# Fitting a minibinder to a hydrophobic patch with a charged rim

The site on this Vibrio HTH cro/C1-type domain-containing protein posed a mixed chemical problem. A binder had to cover a helical surface of leucine, isoleucine, alanine and methionine while accommodating the acids, lysines and amides around it. All structures and binding outcomes here came from computation, not measurement.

Target sequence: MITSLELLDMLKAEADLHSDYAVAKFLNVSHQAVSRWRNGKVMSEETATKIARILEIDEDVIILSNIVEKQKNEKAKAALLKLMAS

Starting binder, 70 residues: MEEFVEEVRELVKEFPPEDAEDILIVAVKIARGNPEAKRKIIDLIREALEKGKISPENQSDRLREILESQ

In the starting model, binder helix 1 and the following loop laid F4, L11 and F15 along the target helix running from K75 to L83. Binder helix 2 set I23, V26 and I30 against target L64, I67, L80, L83 and M84. Salt bridges and hydrogen bonds ringed this core. Each mutant was made from the parent, meaning the best design at that point.

## Helix 2 and its neighboring contacts

Swapping in F15→E/V26→L/I30→V gave a weaker predicted binder. In the parent, F15 had covered target K75, A76 and A79, V26 had met target L64, I67 and L80, and I30 had rested on target L83 and M84. The mutant could not be placed reliably. Putting a carboxylate over alanines was a plausible cost, though the reshaped core could also have contributed.

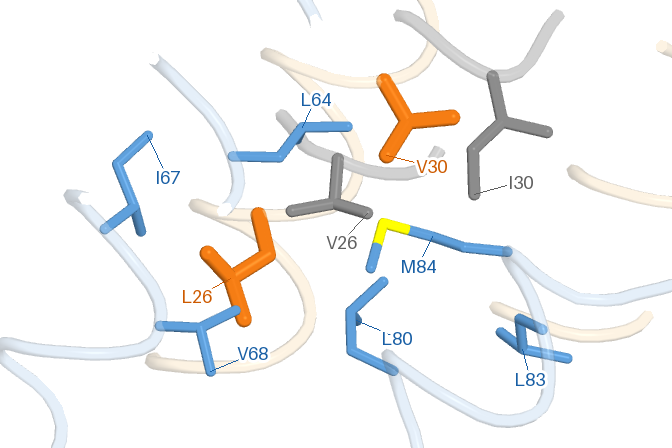
V26→L and I30→V near target L64, I67, L80 and M84, with old side chains gray, new ones orange and target residues blue. Dashes in these pictures mark polar contacts in a single prediction; some don't hold up in repeat predictions, and the text doesn't count them.

With D22→P/R32→H, predicted binding went down sharply. Binder D22 had leaned on target I67 and hydrogen-bonded to target Q71, while R32 had paired with target D58 and D60. No dependable pose emerged. Proline lacks a backbone hydrogen-bond donor and may have distorted helix 2, and histidine is usually uncharged.

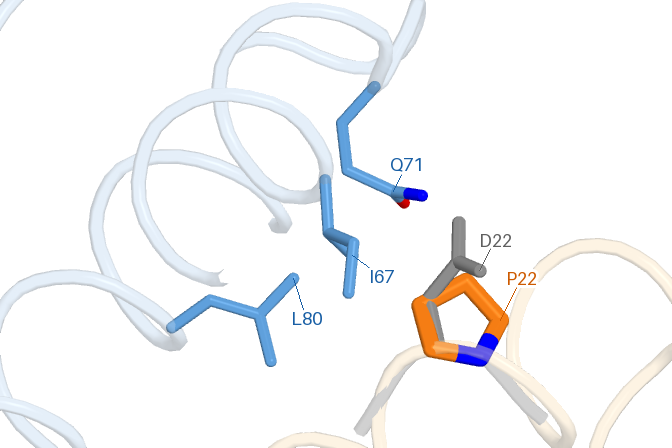
D22→P beside target I67, Q71 and L80.

When K29→I/R32→Q was made, binding was predicted to improve. Binder K29 had formed a salt bridge with target D60 and lain against target I63 and L64; I29 packed against all of them. Q32 gave up the arginine's bridges to target D58 and D60. A compact nonpolar side chain may have repaid the lost charge pairs, though neither edit was tested alone. Both were carried forward.

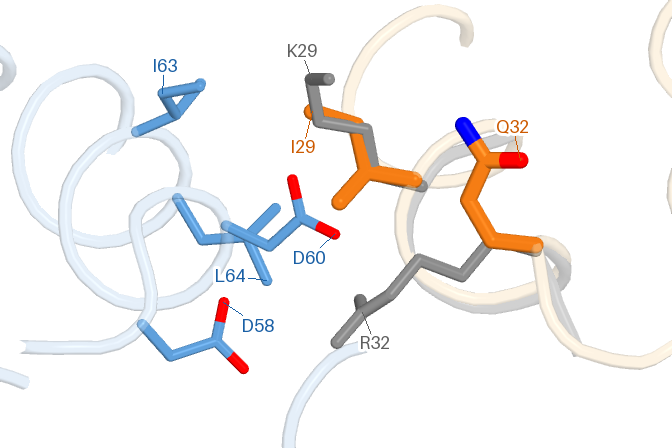
K29→I and R32→Q with target D58, D60, I63 and L64.

The predicted effect of E7→Q/D22→E/I25→L was strongly detrimental. Binder E7 had paired with target K82, D22 had bonded to target Q71, and I25 had only grazed target I67. Glutamine cannot form that salt bridge, and glutamate carries its charge farther out than aspartate, but the complex was too uncertain to show what mattered.

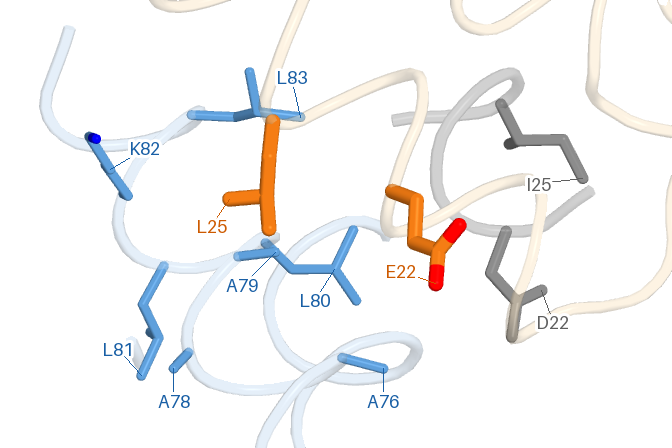
D22→E and I25→L laid onto the parent's pose, with target A76, A79, L80 and L83.

## Helix 1 and the loop over the target's alanines

The computed verdict on E7→D/F15→Y/I23→L was that binding worsened. The shorter D7 lost hold of target K82 and L83. Y15 kept the phenylalanine's packing and added a hydrogen bond to the backbone of target K75, while L23 reached target A79 as well as L80. The added contacts apparently did not cover the costs.

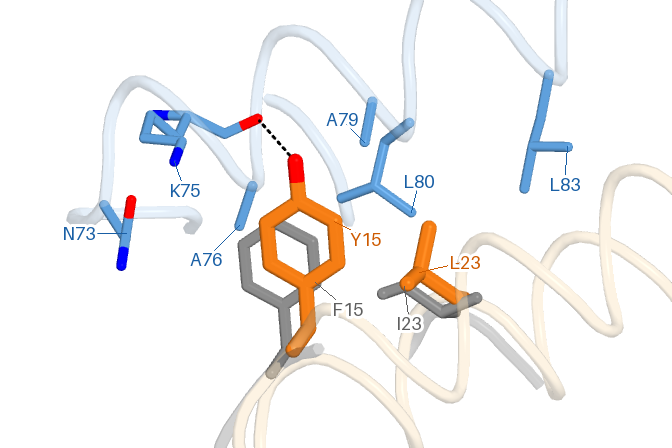
F15→Y and I23→L against target K75, A76, A79 and L80.

Introducing E7→R/V8→L/F15→V left a much weaker binder in the prediction. R7 put a positive charge near target K82, its former salt-bridge partner, and V15 retained only target A76 from the ring's footprint. L8 stayed on target L83. Binder E14 gained a bridge to target K75, but L11 left target L83 and I30 left target M84. Repulsion and thinner packing were both likely costs.

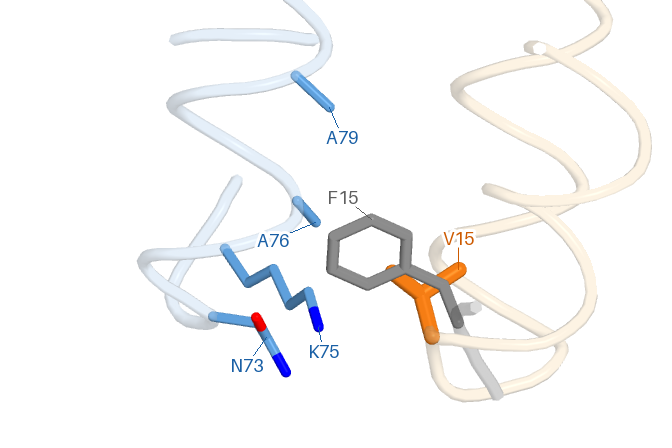
F15→V with target N73, K75, A76 and A79.

On making F15→L/I29→Y/L63→V, computed binding fell steeply. L15 held target A76 but lost target K75 and A79. Y29 kept the isoleucine's partners, binder position 63 stayed off the interface, and I23 gained target L83. The losses suggested that leucine could not cover the shallow alanine surface as a flat ring did.

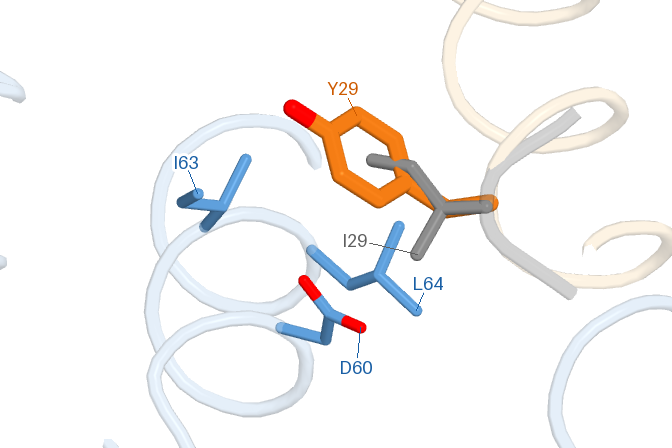
I29→Y over target D60, I63 and L64.

## The polar rim

Once D19→A/Q32→K/N58→H was made, binding was expected to be stronger. Binder D19 had hydrogen-bonded to target N73 and packed against target A76, whereas A19 merely brushed target Q71 and A76. K32 restored a salt bridge to target D60, and binder position 58 made no lasting contact either way. The bridge, or alanine's preference for helices, may have outweighed the lost hydrogen bond. This mutant became the parent.

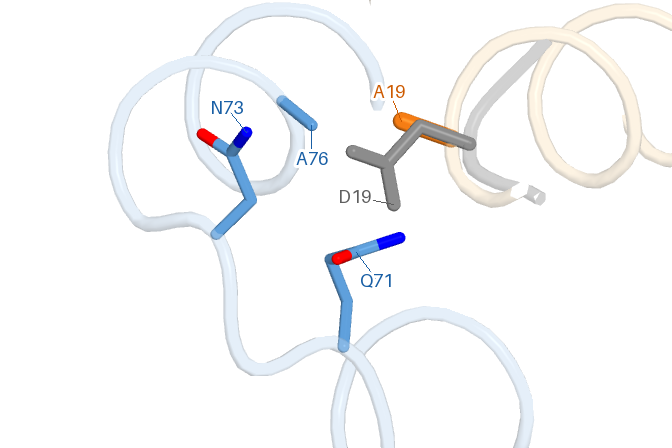
D19→A near target Q71, N73 and A76.

The effect of F15→Y/D22→E on modelled binding was severely unfavorable. Y15 again added a bond to the backbone of target K75, and E22 kept the aspartate's contacts with target I67 and Q71. The contacts did not explain the drop, and the extra hydrogen bond was a poor guide to the outcome.

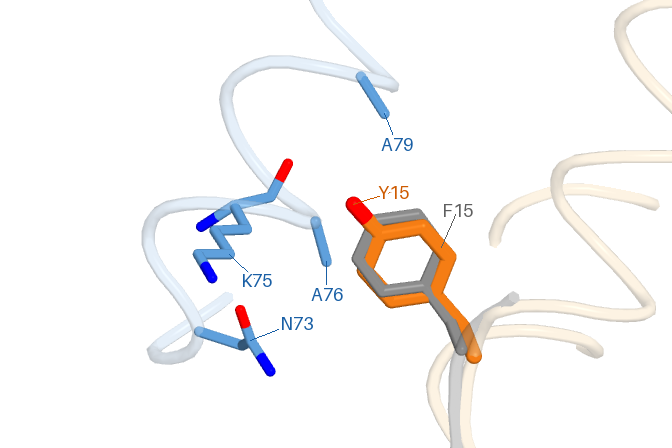
F15→Y beside target N73, K75, A76 and A79.

## The hydrophobic center and its margins

For D22→L/V26→F, the predicted verdict was much worse binding. L22 stayed on target I67 but could not hydrogen-bond to target Q71. F26 spread beyond the valine's partners to target V68, L83 and M84, while binder I30 lost target M84. The ring may have crowded its neighbor, although the missing polar bond was an equally available explanation.

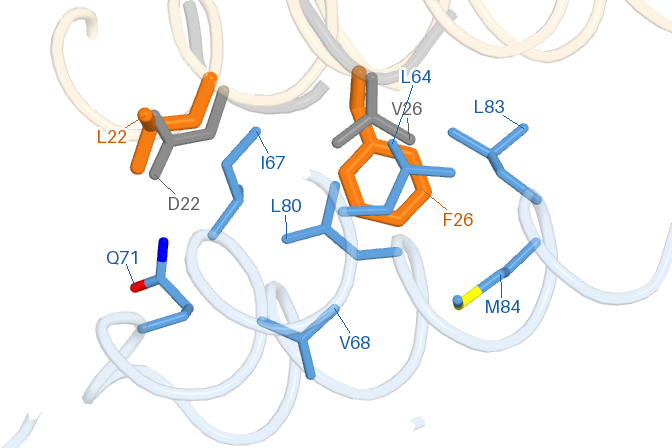
V26→F and D22→L among target L64, I67, Q71, L80 and M84.

Swapping in V8→L/I23→W/V26→I produced a far weaker predicted binder, with no trustworthy pose. In the parent, V8 had skimmed target L83, I23 had sat on target L80, and V26 had fitted against target L64, I67 and L80. Every edit added bulk, so overpacking was a reasonable inference.

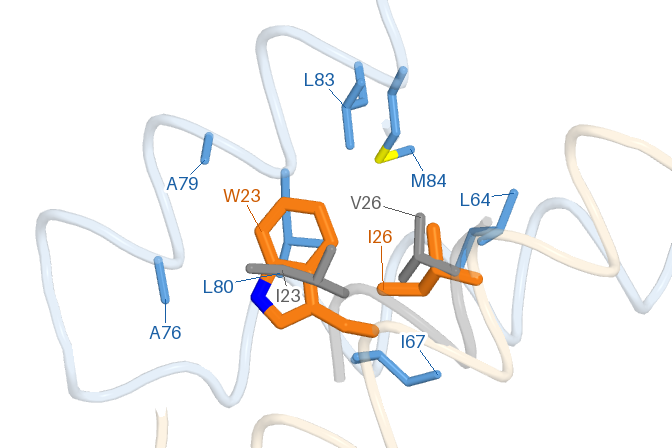
V26→I and I23→W with target L64, I67, A79 and L80.

With V8→K/K32→A, expected binding dropped a long way. K8 pressed more fully on target L83 than valine had, and binder V26 also reached it. However, binder F4, L11 and I30 lost target L83, A79 and M84, respectively, and A32 lost the bridge to target D60. An earlier parent had managed without that bridge, so the disturbed packing probably contributed.

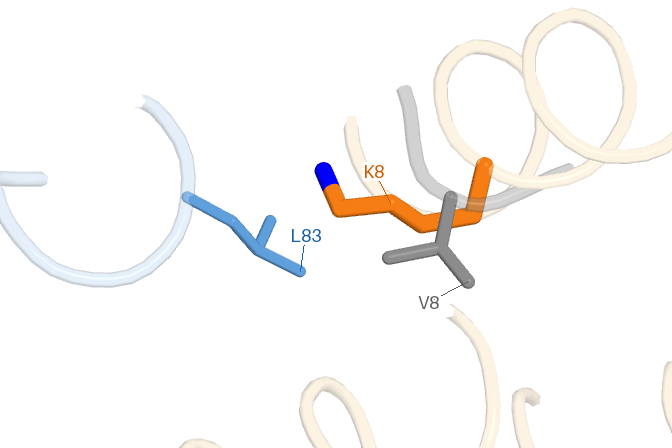
V8→K next to target L83.

When P16→F/A19→E was made, predicted binding was badly compromised. Binder P16 had made only glancing contact with target N73, as had A19 with target Q71 and A76. Those slight contacts did not account for the result, and the mutant's placement was uncertain. Losing proline may have loosened the loop carrying F15.

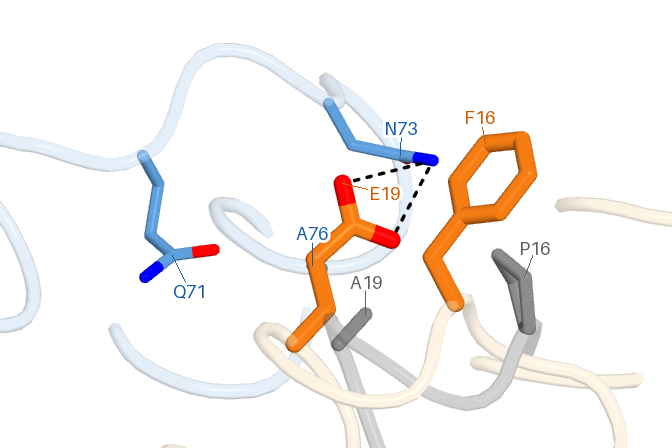
A19→E and P16→F near target Q71, N73 and A76.

The computed effect of E7→D/I30→L was about neutral, and the parent was kept. Binder E7, which by then only rested on target L83, lost that contact when shortened, while V8 settled onto the same leucine. L30 covered target L83 and M84 as isoleucine had. Both positions seemed to tolerate these conservative edits, unless opposing effects had cancelled.

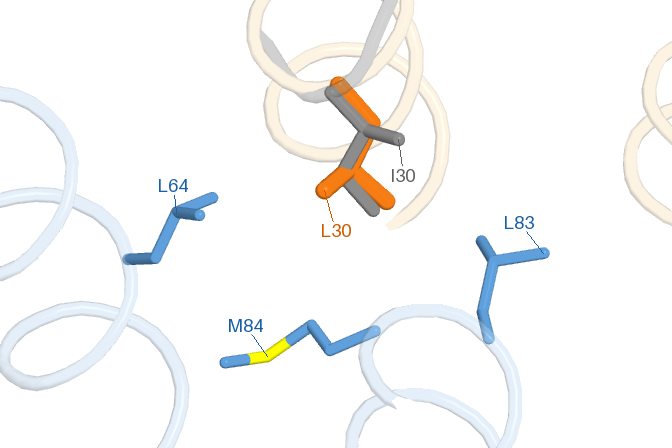
I30→L against target L64, L83 and M84.

The verdict on L11→Q/I23→M/R62→S was a large predicted loss. Binder L11 had covered target A79 and L83, but Q11 scarcely reached the alanine. S62 replaced a salt bridge to target E45 with a hydrogen bond and left target I63. M23 extended from target L80 to A76 and L83, and binder I25 gained target I67, yet D22 lost its bond to target Q71. The new packing apparently could not replace what had gone.

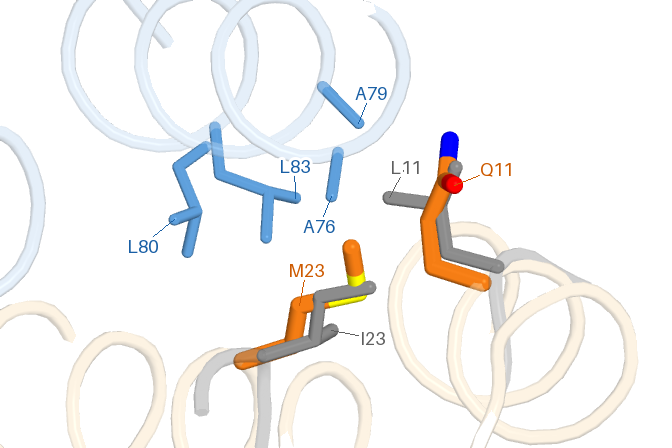
I23→M and L11→Q with target A76, A79, L80 and L83.

Introducing F15→L/I29→Y/K51→R left a much weaker modelled binder in a shifted pose. L15 only brushed target N73 and A76, Y29 stayed on target D60 and L64, and binder position 51 remained unengaged. Binder F4 and L11 lost their packing, while I23 gained target A76 and both V26 and I45 gained target L83. This suggested that the F15 ring helped seat helix 1, though F15→L was never separated from I29→Y.

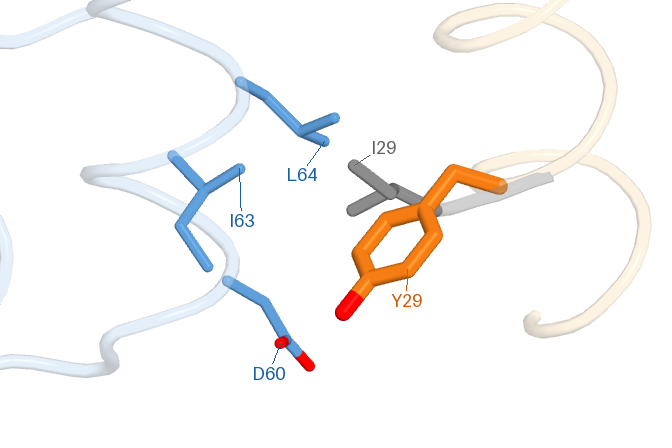
I29→Y beside target D60, I63 and L64.

## The periphery and the face of helix 2

On making E2→S/E18→D/G33→R, predicted binding went up, and all three edits were carried forward. None of these positions held a steady target contact before or after, so contacts did not explain the gain. The binder became less negative, which might have eased its approach to the acidic region around target D60.

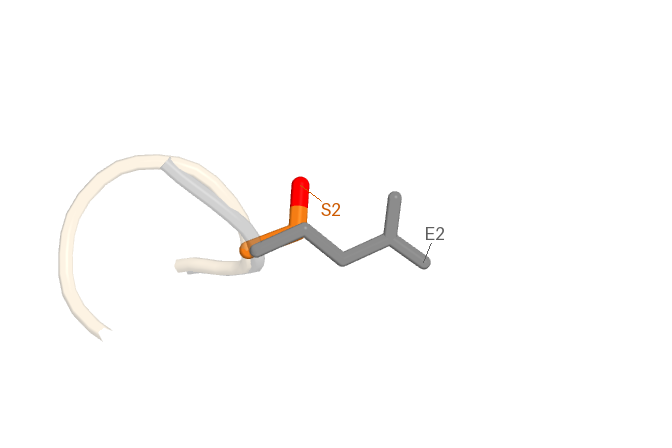
E2→S, with no target residue close enough to be drawn.

Once I25→P/I29→A/I30→M was made, binding was expected to be heavily compromised, and no reliable complex formed in the model. Binder I25 had grazed target I67, I29 had covered target D60 and L64, and I30 had covered target L83 and M84. Proline may have disrupted helix 2, while alanine offered less surface for packing.

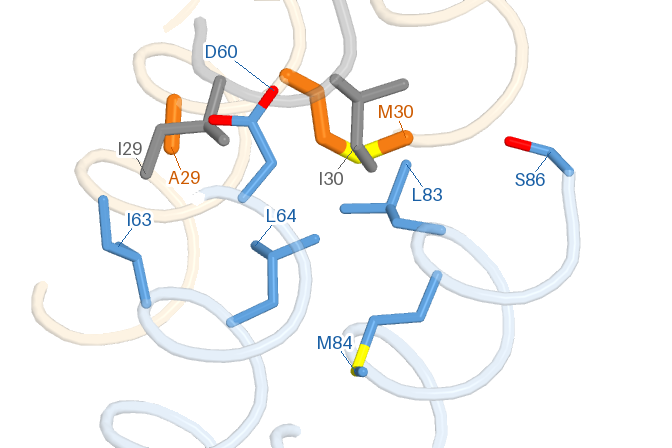
I30→M and I29→A with target D60, L64, L83 and M84.

The predicted effect of D22→W/V26→I/I29→K was strongly detrimental, with the pose left unresolved. The edits removed the carboxylate that had bonded to target Q71, enlarged the valine facing target L64, I67 and L80, and returned lysine to the position beside target D60. The starting design had accommodated K29, so the added bulk at binder positions 22 and 26 seemed the likelier cause.

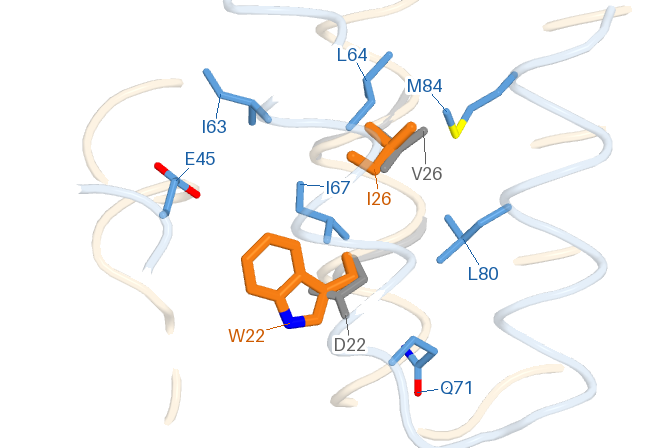
D22→W and V26→I laid onto the parent's pose, with target L64, I67, Q71 and L80.

## The whole interface

The best design differed from the start by E2→S/E18→D/D19→A/K29→I/R32→K/G33→R/N58→H. It was predicted to bind far better than the starting binder, and its interface was modelled with confidence.

Final sequence: MSEFVEEVRELVKEFPPDAAEDILIVAVIIAKRNPEAKRKIIDLIREALEKGKISPEHQSDRLREILESQ

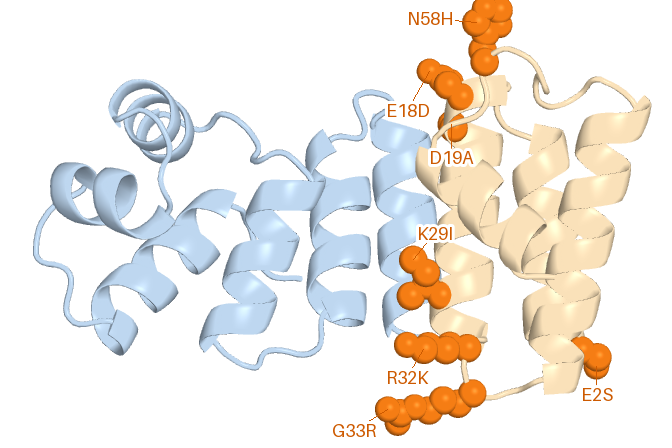
The final complex, with the target pale blue, the binder pale orange and side chains that differ from the start as orange spheres.

The predictions favored a closely fitted nonpolar core. Binder F4 and L11 covered target L83, and F15 lay over target K75, A76 and A79. Along helix 2, they favored medium-sized aliphatic side chains: I23 on target L80, V26 against target L64, I67 and L80, I29 on target D60 and L64, and isoleucine or leucine at position 30 on target L83 and M84. At the rim, the favored binder offered a short acid, D22, to target Q71, and the positive K32 and R62 to target D60 and E45, with less negative charge overall.

The predictions disfavored mutants that put proline in helix 2, enlarged binder positions 22, 23 or 26, placed polar side chains at binder positions 8 or 11, or replaced F15. Because edits always came in groups, these preferences remained inferences. Extra contacts often accompanied weaker predicted binding, so preserving the core's fit appeared to matter more than touching more of the target.